# Mutating a nanobody against a DUF1127 protein

A leucine at the end of a helix, just before a short glycine–methionine loop, is the landmark of the site examined here. The site is mostly helical and mixes hydrophobic side chains with charged ones. The target is a DUF1127 domain-containing protein from Paracoccaceae, possibly a single domain of it, and the binder is a 126-residue nanobody. Every structure and every statement about binding comes from computation, with no experiment behind it.

Target sequence: MTVLTHTHSKDATLLSRLHKATDALFDRIARYQMYRRTYNELNALTNRELADLGMHRSGIRRVALETARNV

Starting nanobody: QVQLQESGGGLVQAGGSLRLSCAASERLSSFYLVGWFRQGPGKEREFAAAIRISDGSTYYADSVKGRFTISRDNDKNTVYLQMNSLKPDDTAVYYCAAHQIVIDGFSSLARLYRYWGQGTQVTVSS

Residues are numbered sequentially along each chain, without an antibody numbering scheme. The starting nanobody engages the site through its CDR3 loop. Its I101 rests on target T38 and L42, and its V102 lies against target E66 and T67, with a backbone hydrogen bond to T67. Binder L109 and L112 cover target L45 and L53, respectively. Binder R111 and R114 form salt bridges with target E49 and E41, and R114 also leans on target R37 despite their like charges.

Each candidate is built from the running best and compared with it. Its mutations, all in the nanobody, carry forward only if it becomes the new running best.

## 1. S107A and Y115K

With S107A and Y115K, the nanobody is predicted to bind worse. Both original CDR3 residues are peripheral: S107 grazes target L53, and Y115 grazes target R37. The candidate has no reliable pose. A lysine near R37 could add charge repulsion, but that effect cannot be separated from the loss of the serine hydroxyl.

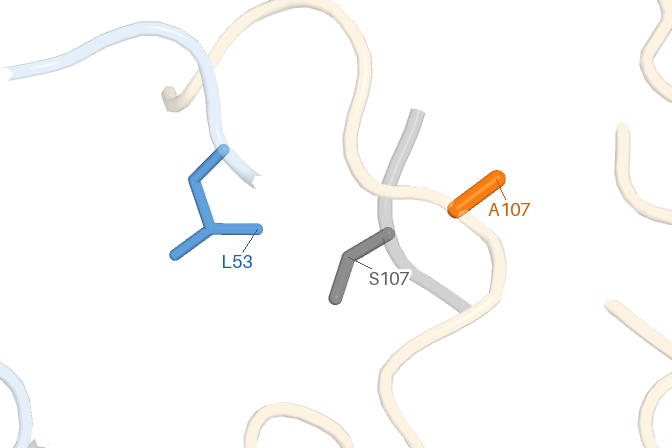
S107A near target L53, overlaid on the earlier design's pose, with the old side chain gray, the new one orange and target residues blue. In every panel, a dashed line is a polar contact in that particular model; only those that persist from model to model count as bonds in the text.

## 2. I101K

I101K is expected to give a much weaker binder. The isoleucine sits against target T38 and L42, whereas the lysine variant cannot be placed with confidence. This single mutation suggests that the spot suits a branched hydrocarbon and poorly accommodates a charge, which is costly to remove from water.

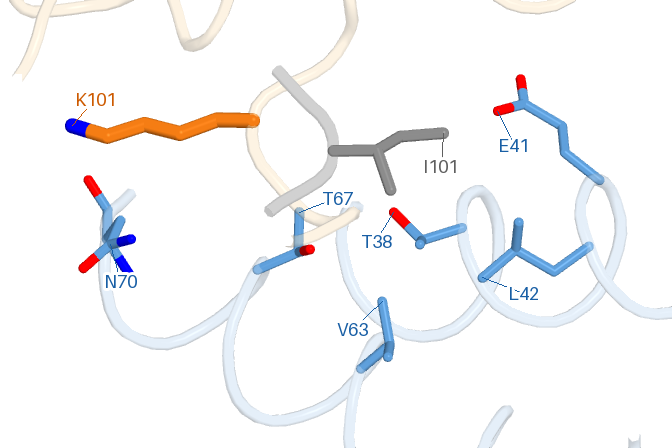
I101K overlaid on the earlier design's pose, among target T38, E41, L42, V63, T67 and N70.

## 3. D104I

Predicted binding is reduced by D104I. The CDR3 aspartate only brushes target L53, and the pose becomes uncertain with isoleucine. So faint a contact does not explain the loss, although a polar residue here may help the loop keep its shape.

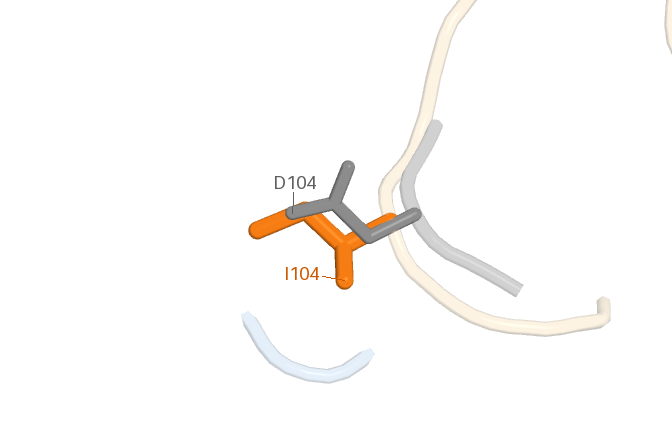
D104I, with no target residue near enough to be drawn.

## 4. L109T

The mutation L109T is computed to be unfavorable. Binder L109 packs against target L45, and no dependable pose emerges with threonine. The shorter, more polar side chain probably covers the target leucine less well.

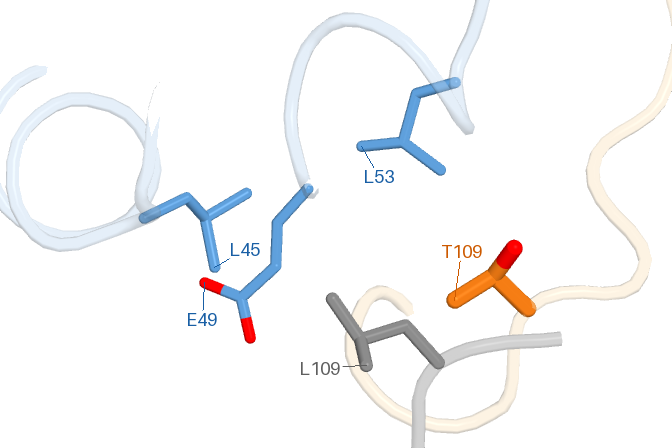
L109T beside target L45, E49 and L53.

## 5. S107K and R114Y

The candidate carrying S107K and R114Y is expected to be a weaker binder. Its pose is unresolved, but tyrosine lacks the charge for the salt bridge that R114 makes with target E41. Lysine also puts a charge where S107 skims the hydrophobic target L53. Either mutation could be responsible.

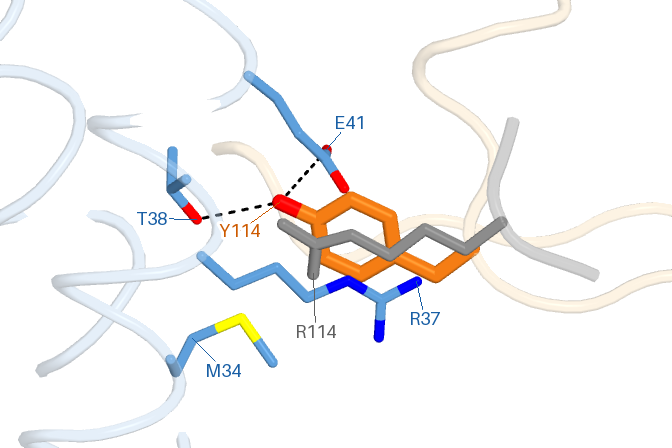
R114Y facing target M34, R37, T38 and E41.

## 6. I101K and R111Y

Combining I101K with R111Y sharply reduces predicted binding. The candidate replaces the isoleucine that rests on target T38 and L42, removes the charge that pairs with target E49, and has no trustworthy pose. Since I101K alone causes a large predicted loss, the result says little about R111Y.

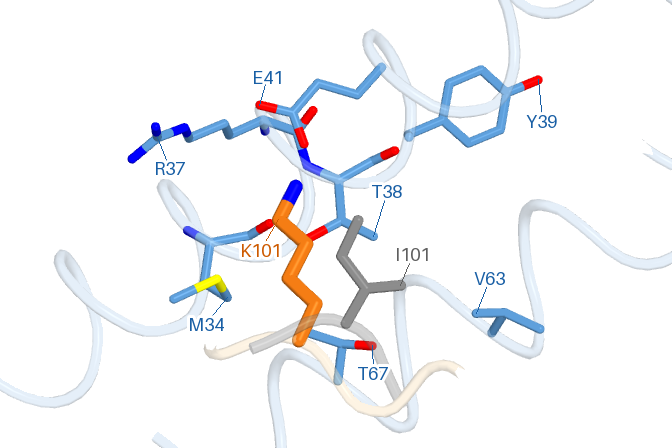
I101K overlaid on the earlier design's pose, with nearby target residues including M34, T38, E41, V63 and T67.

## 7. Q100Y and S107W

Q100Y together with S107W is predicted to bind worse. Binder Q100 lightly touches target M34 and T67, as S107 does target L53. Aromatic rings could in principle enlarge such contacts, yet the candidate has no well-defined placement. One or both rings may be too bulky.

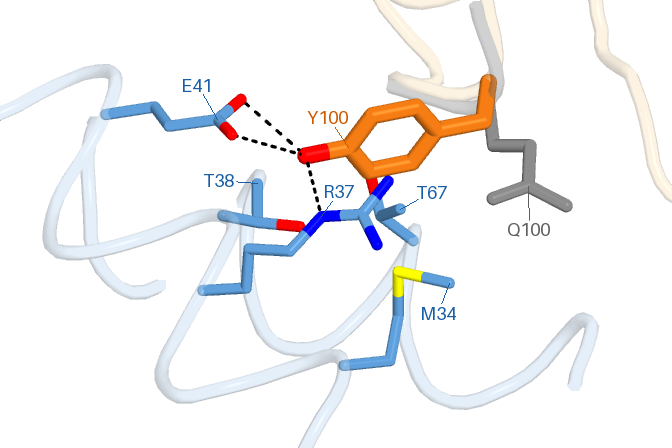
Q100Y near target M34, R37, T38, E41 and T67.

## 8. I103M and R114K

The pair I103M and R114K is computed to be unfavorable. In the running best, binder I103 makes marginal contact with target L53 and V63, while R114 lies along target R37 and pairs with E41. The new pose is uncertain. Lysine keeps the charge but lacks arginine's flat, hydrogen-bonding head, and methionine is more flexible than isoleucine, so either could weaken the fit.

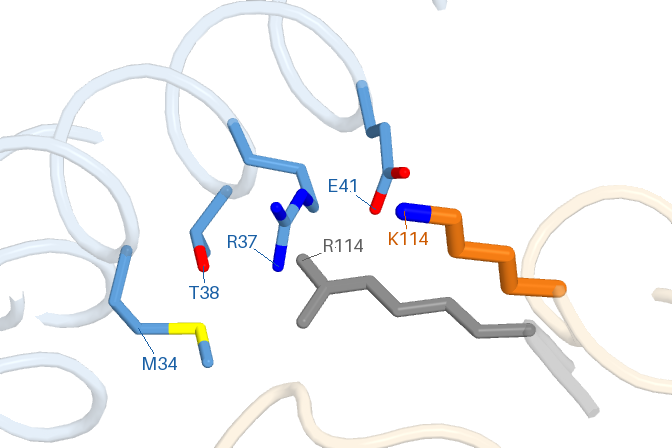
R114K alongside target M34, R37, T38 and E41.

## 9. I103L and G105R

With I103L and G105R, predicted binding is greatly improved. Binder I103 scarcely reaches target L53 and V63, and G105 has no stable contact, whereas L103 and R105 both pack on L53. Leucine branches farther from the backbone than isoleucine, and arginine has a long hydrocarbon stem. Better coverage of L53 is a plausible cause, though neither mutation is tested alone. This candidate becomes the running best.

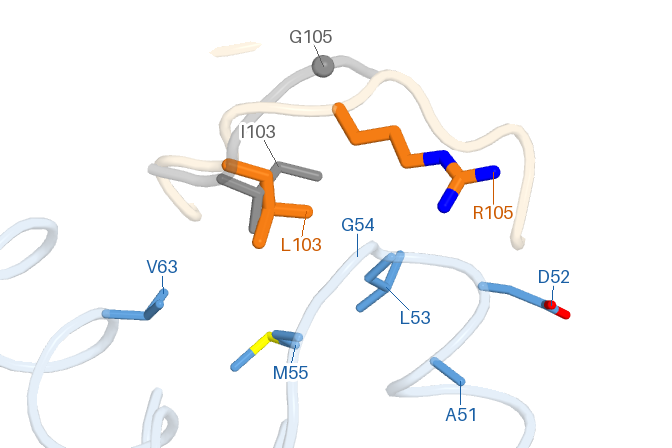
I103L and G105R around target A51, D52, L53, G54, M55 and V63.

## 10. Y32F and L33A

Adding Y32F and L33A is expected to make a stronger binder. Neither of these CDR1 positions holds a steady contact with the target, before or after. In CDR3, however, R105 gains packing against target G54. The mutations may act indirectly by letting CDR3 settle differently, and both carry forward in the new running best.

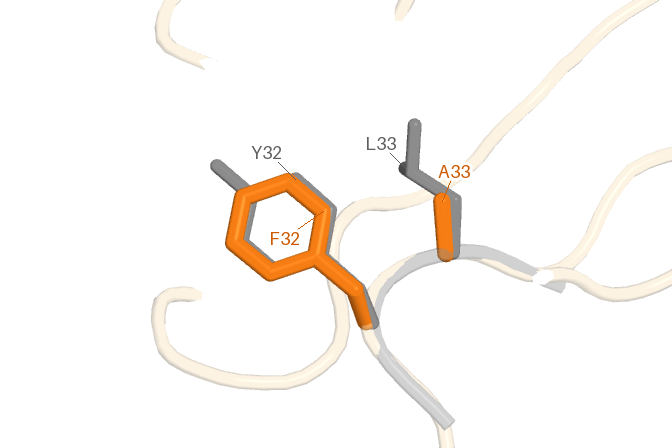
Y32F and L33A, with no target residue close enough to appear.

## 11. V102N and L103N

The candidate with V102N and L103N is predicted to bind far worse. Binder N102 keeps the backbone hydrogen bond to target T67 but loses valine's packing on E66 and T67. Binder N103 trades packing on target L53 for a hydrogen bond to its backbone, and S107 now rests on L53. These new contacts apparently fail to make up for the lost hydrophobic surface.

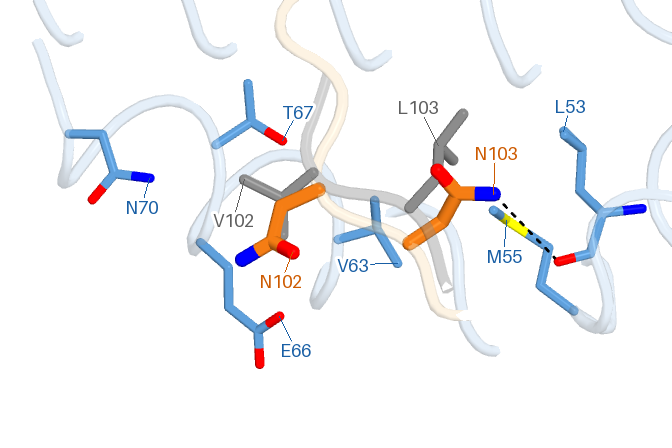
V102N and L103N near target L53, M55, V63, E66, T67 and N70.

## 12. L103Q and R114N

L103Q with R114N is computed to be strongly unfavorable. In the running best, L103 covers target L53, while R114 lies against target R37, hydrogen-bonds to T38 and forms its salt bridge with E41. No credible pose is found for the candidate. Neutral amides offer neither leucine's nonpolar surface nor arginine's charge, so both mutations may contribute.

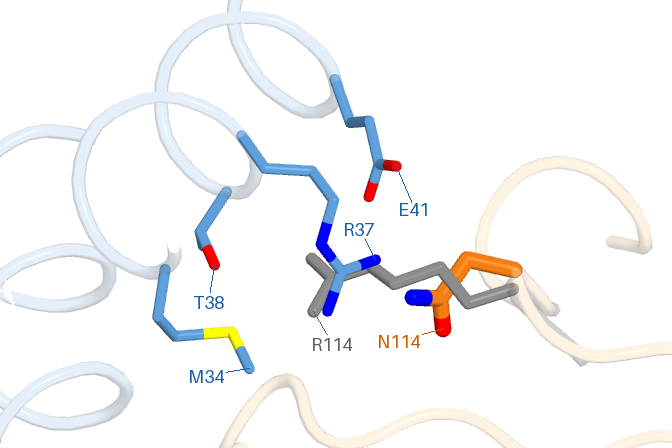
R114N opposite target M34, R37, T38 and E41.

## 13. R111K and L112F

Predicted binding is reduced with R111K and L112F. Binder K111 preserves arginine's packing on target L45 and its salt bridge with E49. Binder F112 keeps leucine's contacts with target L45 and L53 and also reaches L42, but L103 loses its packing on L53. The larger ring may crowd L103 away, although a cost from the lysine cannot be excluded.

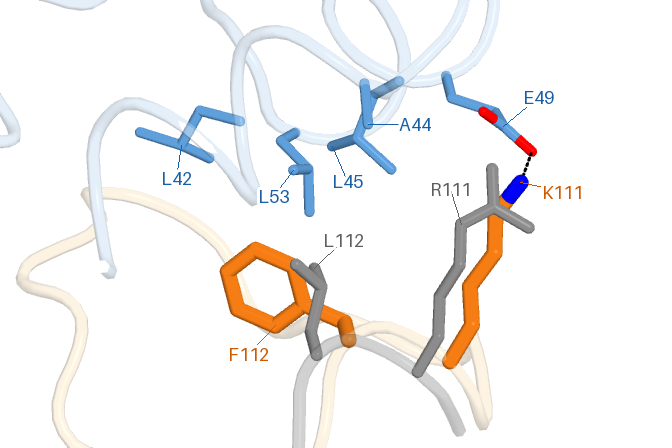
L112F and R111K against target L42, A44, L45, E49 and L53.

## 14. S107F

S107F alone is expected to give a much weaker binder. The serine only skirts target L53, and the phenylalanine variant has no reliable pose. Alanine, lysine and tryptophan here also accompany predicted losses, each alongside another mutation. Bulk cannot account for alanine, so serine's small, polar side chain may matter for the shape of the loop.

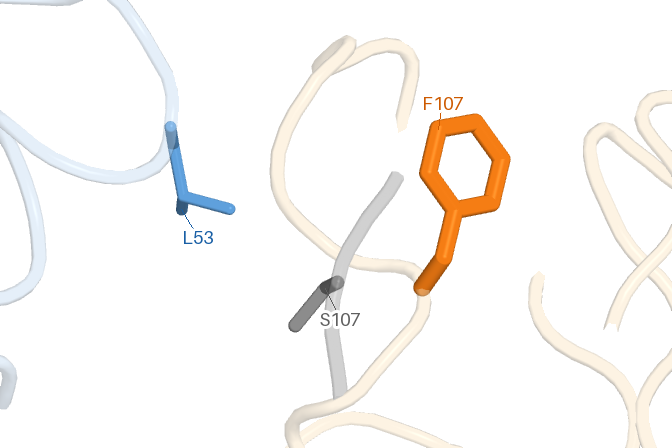
S107F overlaid on the earlier design's pose, next to target L53.

## 15. D104N

D104N leaves predicted binding essentially unchanged. Neither residue makes a lasting contact with the target. Taken with the predicted loss for D104I, this suggests that a small polar side chain suits the position and that its charge is dispensable. The running best keeps D104.

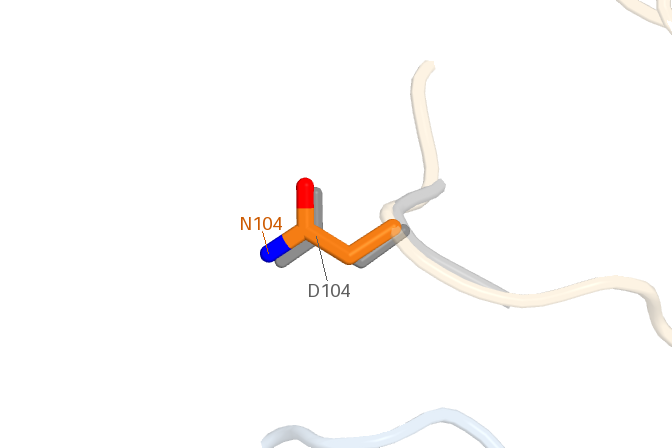
D104N, with no target residue within drawing range.

## 16. R105T and L112Q

With R105T and L112Q, the nanobody is predicted to bind much worse. Binder R105 lies over target L53 and G54 and hydrogen-bonds to the backbone of A51, while L112 rests on target L45 and L53. The candidate's placement is uncertain. Threonine probably lacks arginine's reach, and glutamine brings a polar group to a leucine patch, but their effects are not separated.

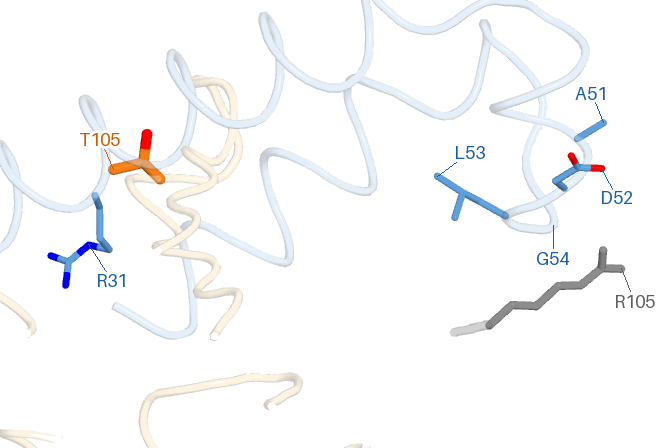
R105T overlaid on the earlier design's pose, with target R31, A51, D52, L53 and G54.

## 17. S108T

The mutation S108T is computed to be favorable. Neither serine nor threonine at this CDR3 position contacts the target consistently, and binder R111 loses its packing on target L45. The contacts do not explain the gain, though threonine's extra methyl group might steady the loop. This candidate becomes the running best.

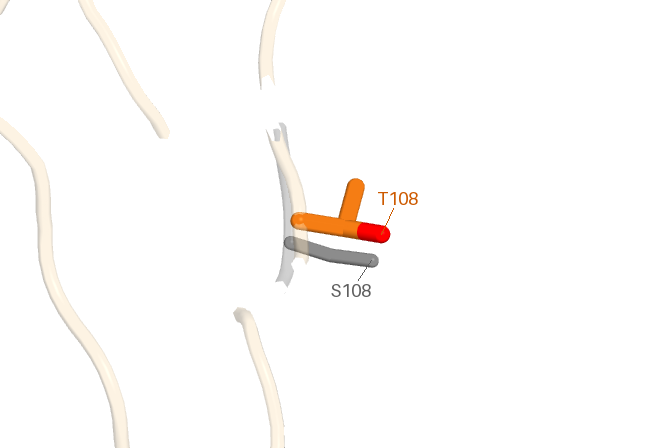
S108T, with no target residue near enough to be shown.

## 18. L103M and L112Y

L103M combined with L112Y greatly reduces predicted binding. In the running best, L103 packs on target L53, and L112 nestles among target E41, L42, L45 and L53. The candidate yields no dependable pose. Both replacements retain nonpolar surface, so the likelier problem is shape, or the burial of tyrosine's hydroxyl.

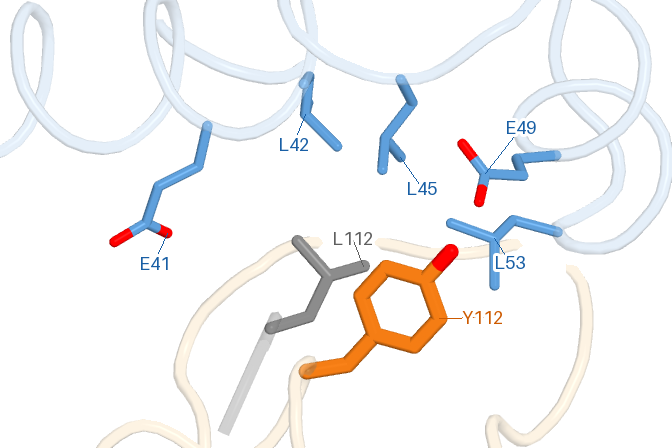
L112Y among target E41, L42, L45, E49 and L53.

## The final design

Candidate 17 is the best overall, carrying Y32F, L33A, I103L, G105R and S108T. It is predicted to bind far better than the starting nanobody, and its interface is modelled with confidence.

Final nanobody: QVQLQESGGGLVQAGGSLRLSCAASERLSSFFAVGWFRQGPGKEREFAAAIRISDGSTYYADSVKGRFTISRDNDKNTVYLQMNSLKPDDTAVYYCAAHQIVLDRFSTLARLYRYWGQGTQVTVSS

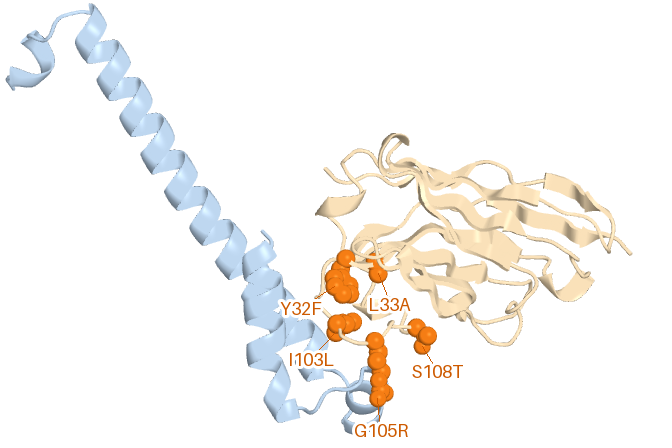
The whole final complex, with the target pale blue, the binder pale orange and the side chains that differ from the start as orange spheres.

## What this target wants from a binder

The predictions favor branched, nonaromatic hydrocarbons on the target's helices. In the final design, binder L103 and L112 share target L53, with L112 also meeting E41, L42 and L45. Binder L109 covers target L45 and E49, I101 rests on T38, and V102 lies against E66 and T67 while hydrogen-bonding to T67 through its backbone. Single mutations support the choices at 101 and 109, whereas the evidence at 102, 103 and 112 comes from pairs.

Around this core, the favored designs carry arginines, although none is tested alone. Binder R105 covers target L53 and G54 and hydrogen-bonds to the backbone of A51 and D52, while R111 and R114 pair with target E49 and E41. At the edge, binder Q100 rests on target M34.

Positions with little or no contact also matter. The predictions favor serine at binder position 107, threonine at 108, aspartate or asparagine at 104, and F32 with A33 in CDR1. They argue against polar or charged replacements in the hydrophobic core, aromatic rings at 107 or 112, and trading nonpolar coverage of target L53 for a hydrogen bond.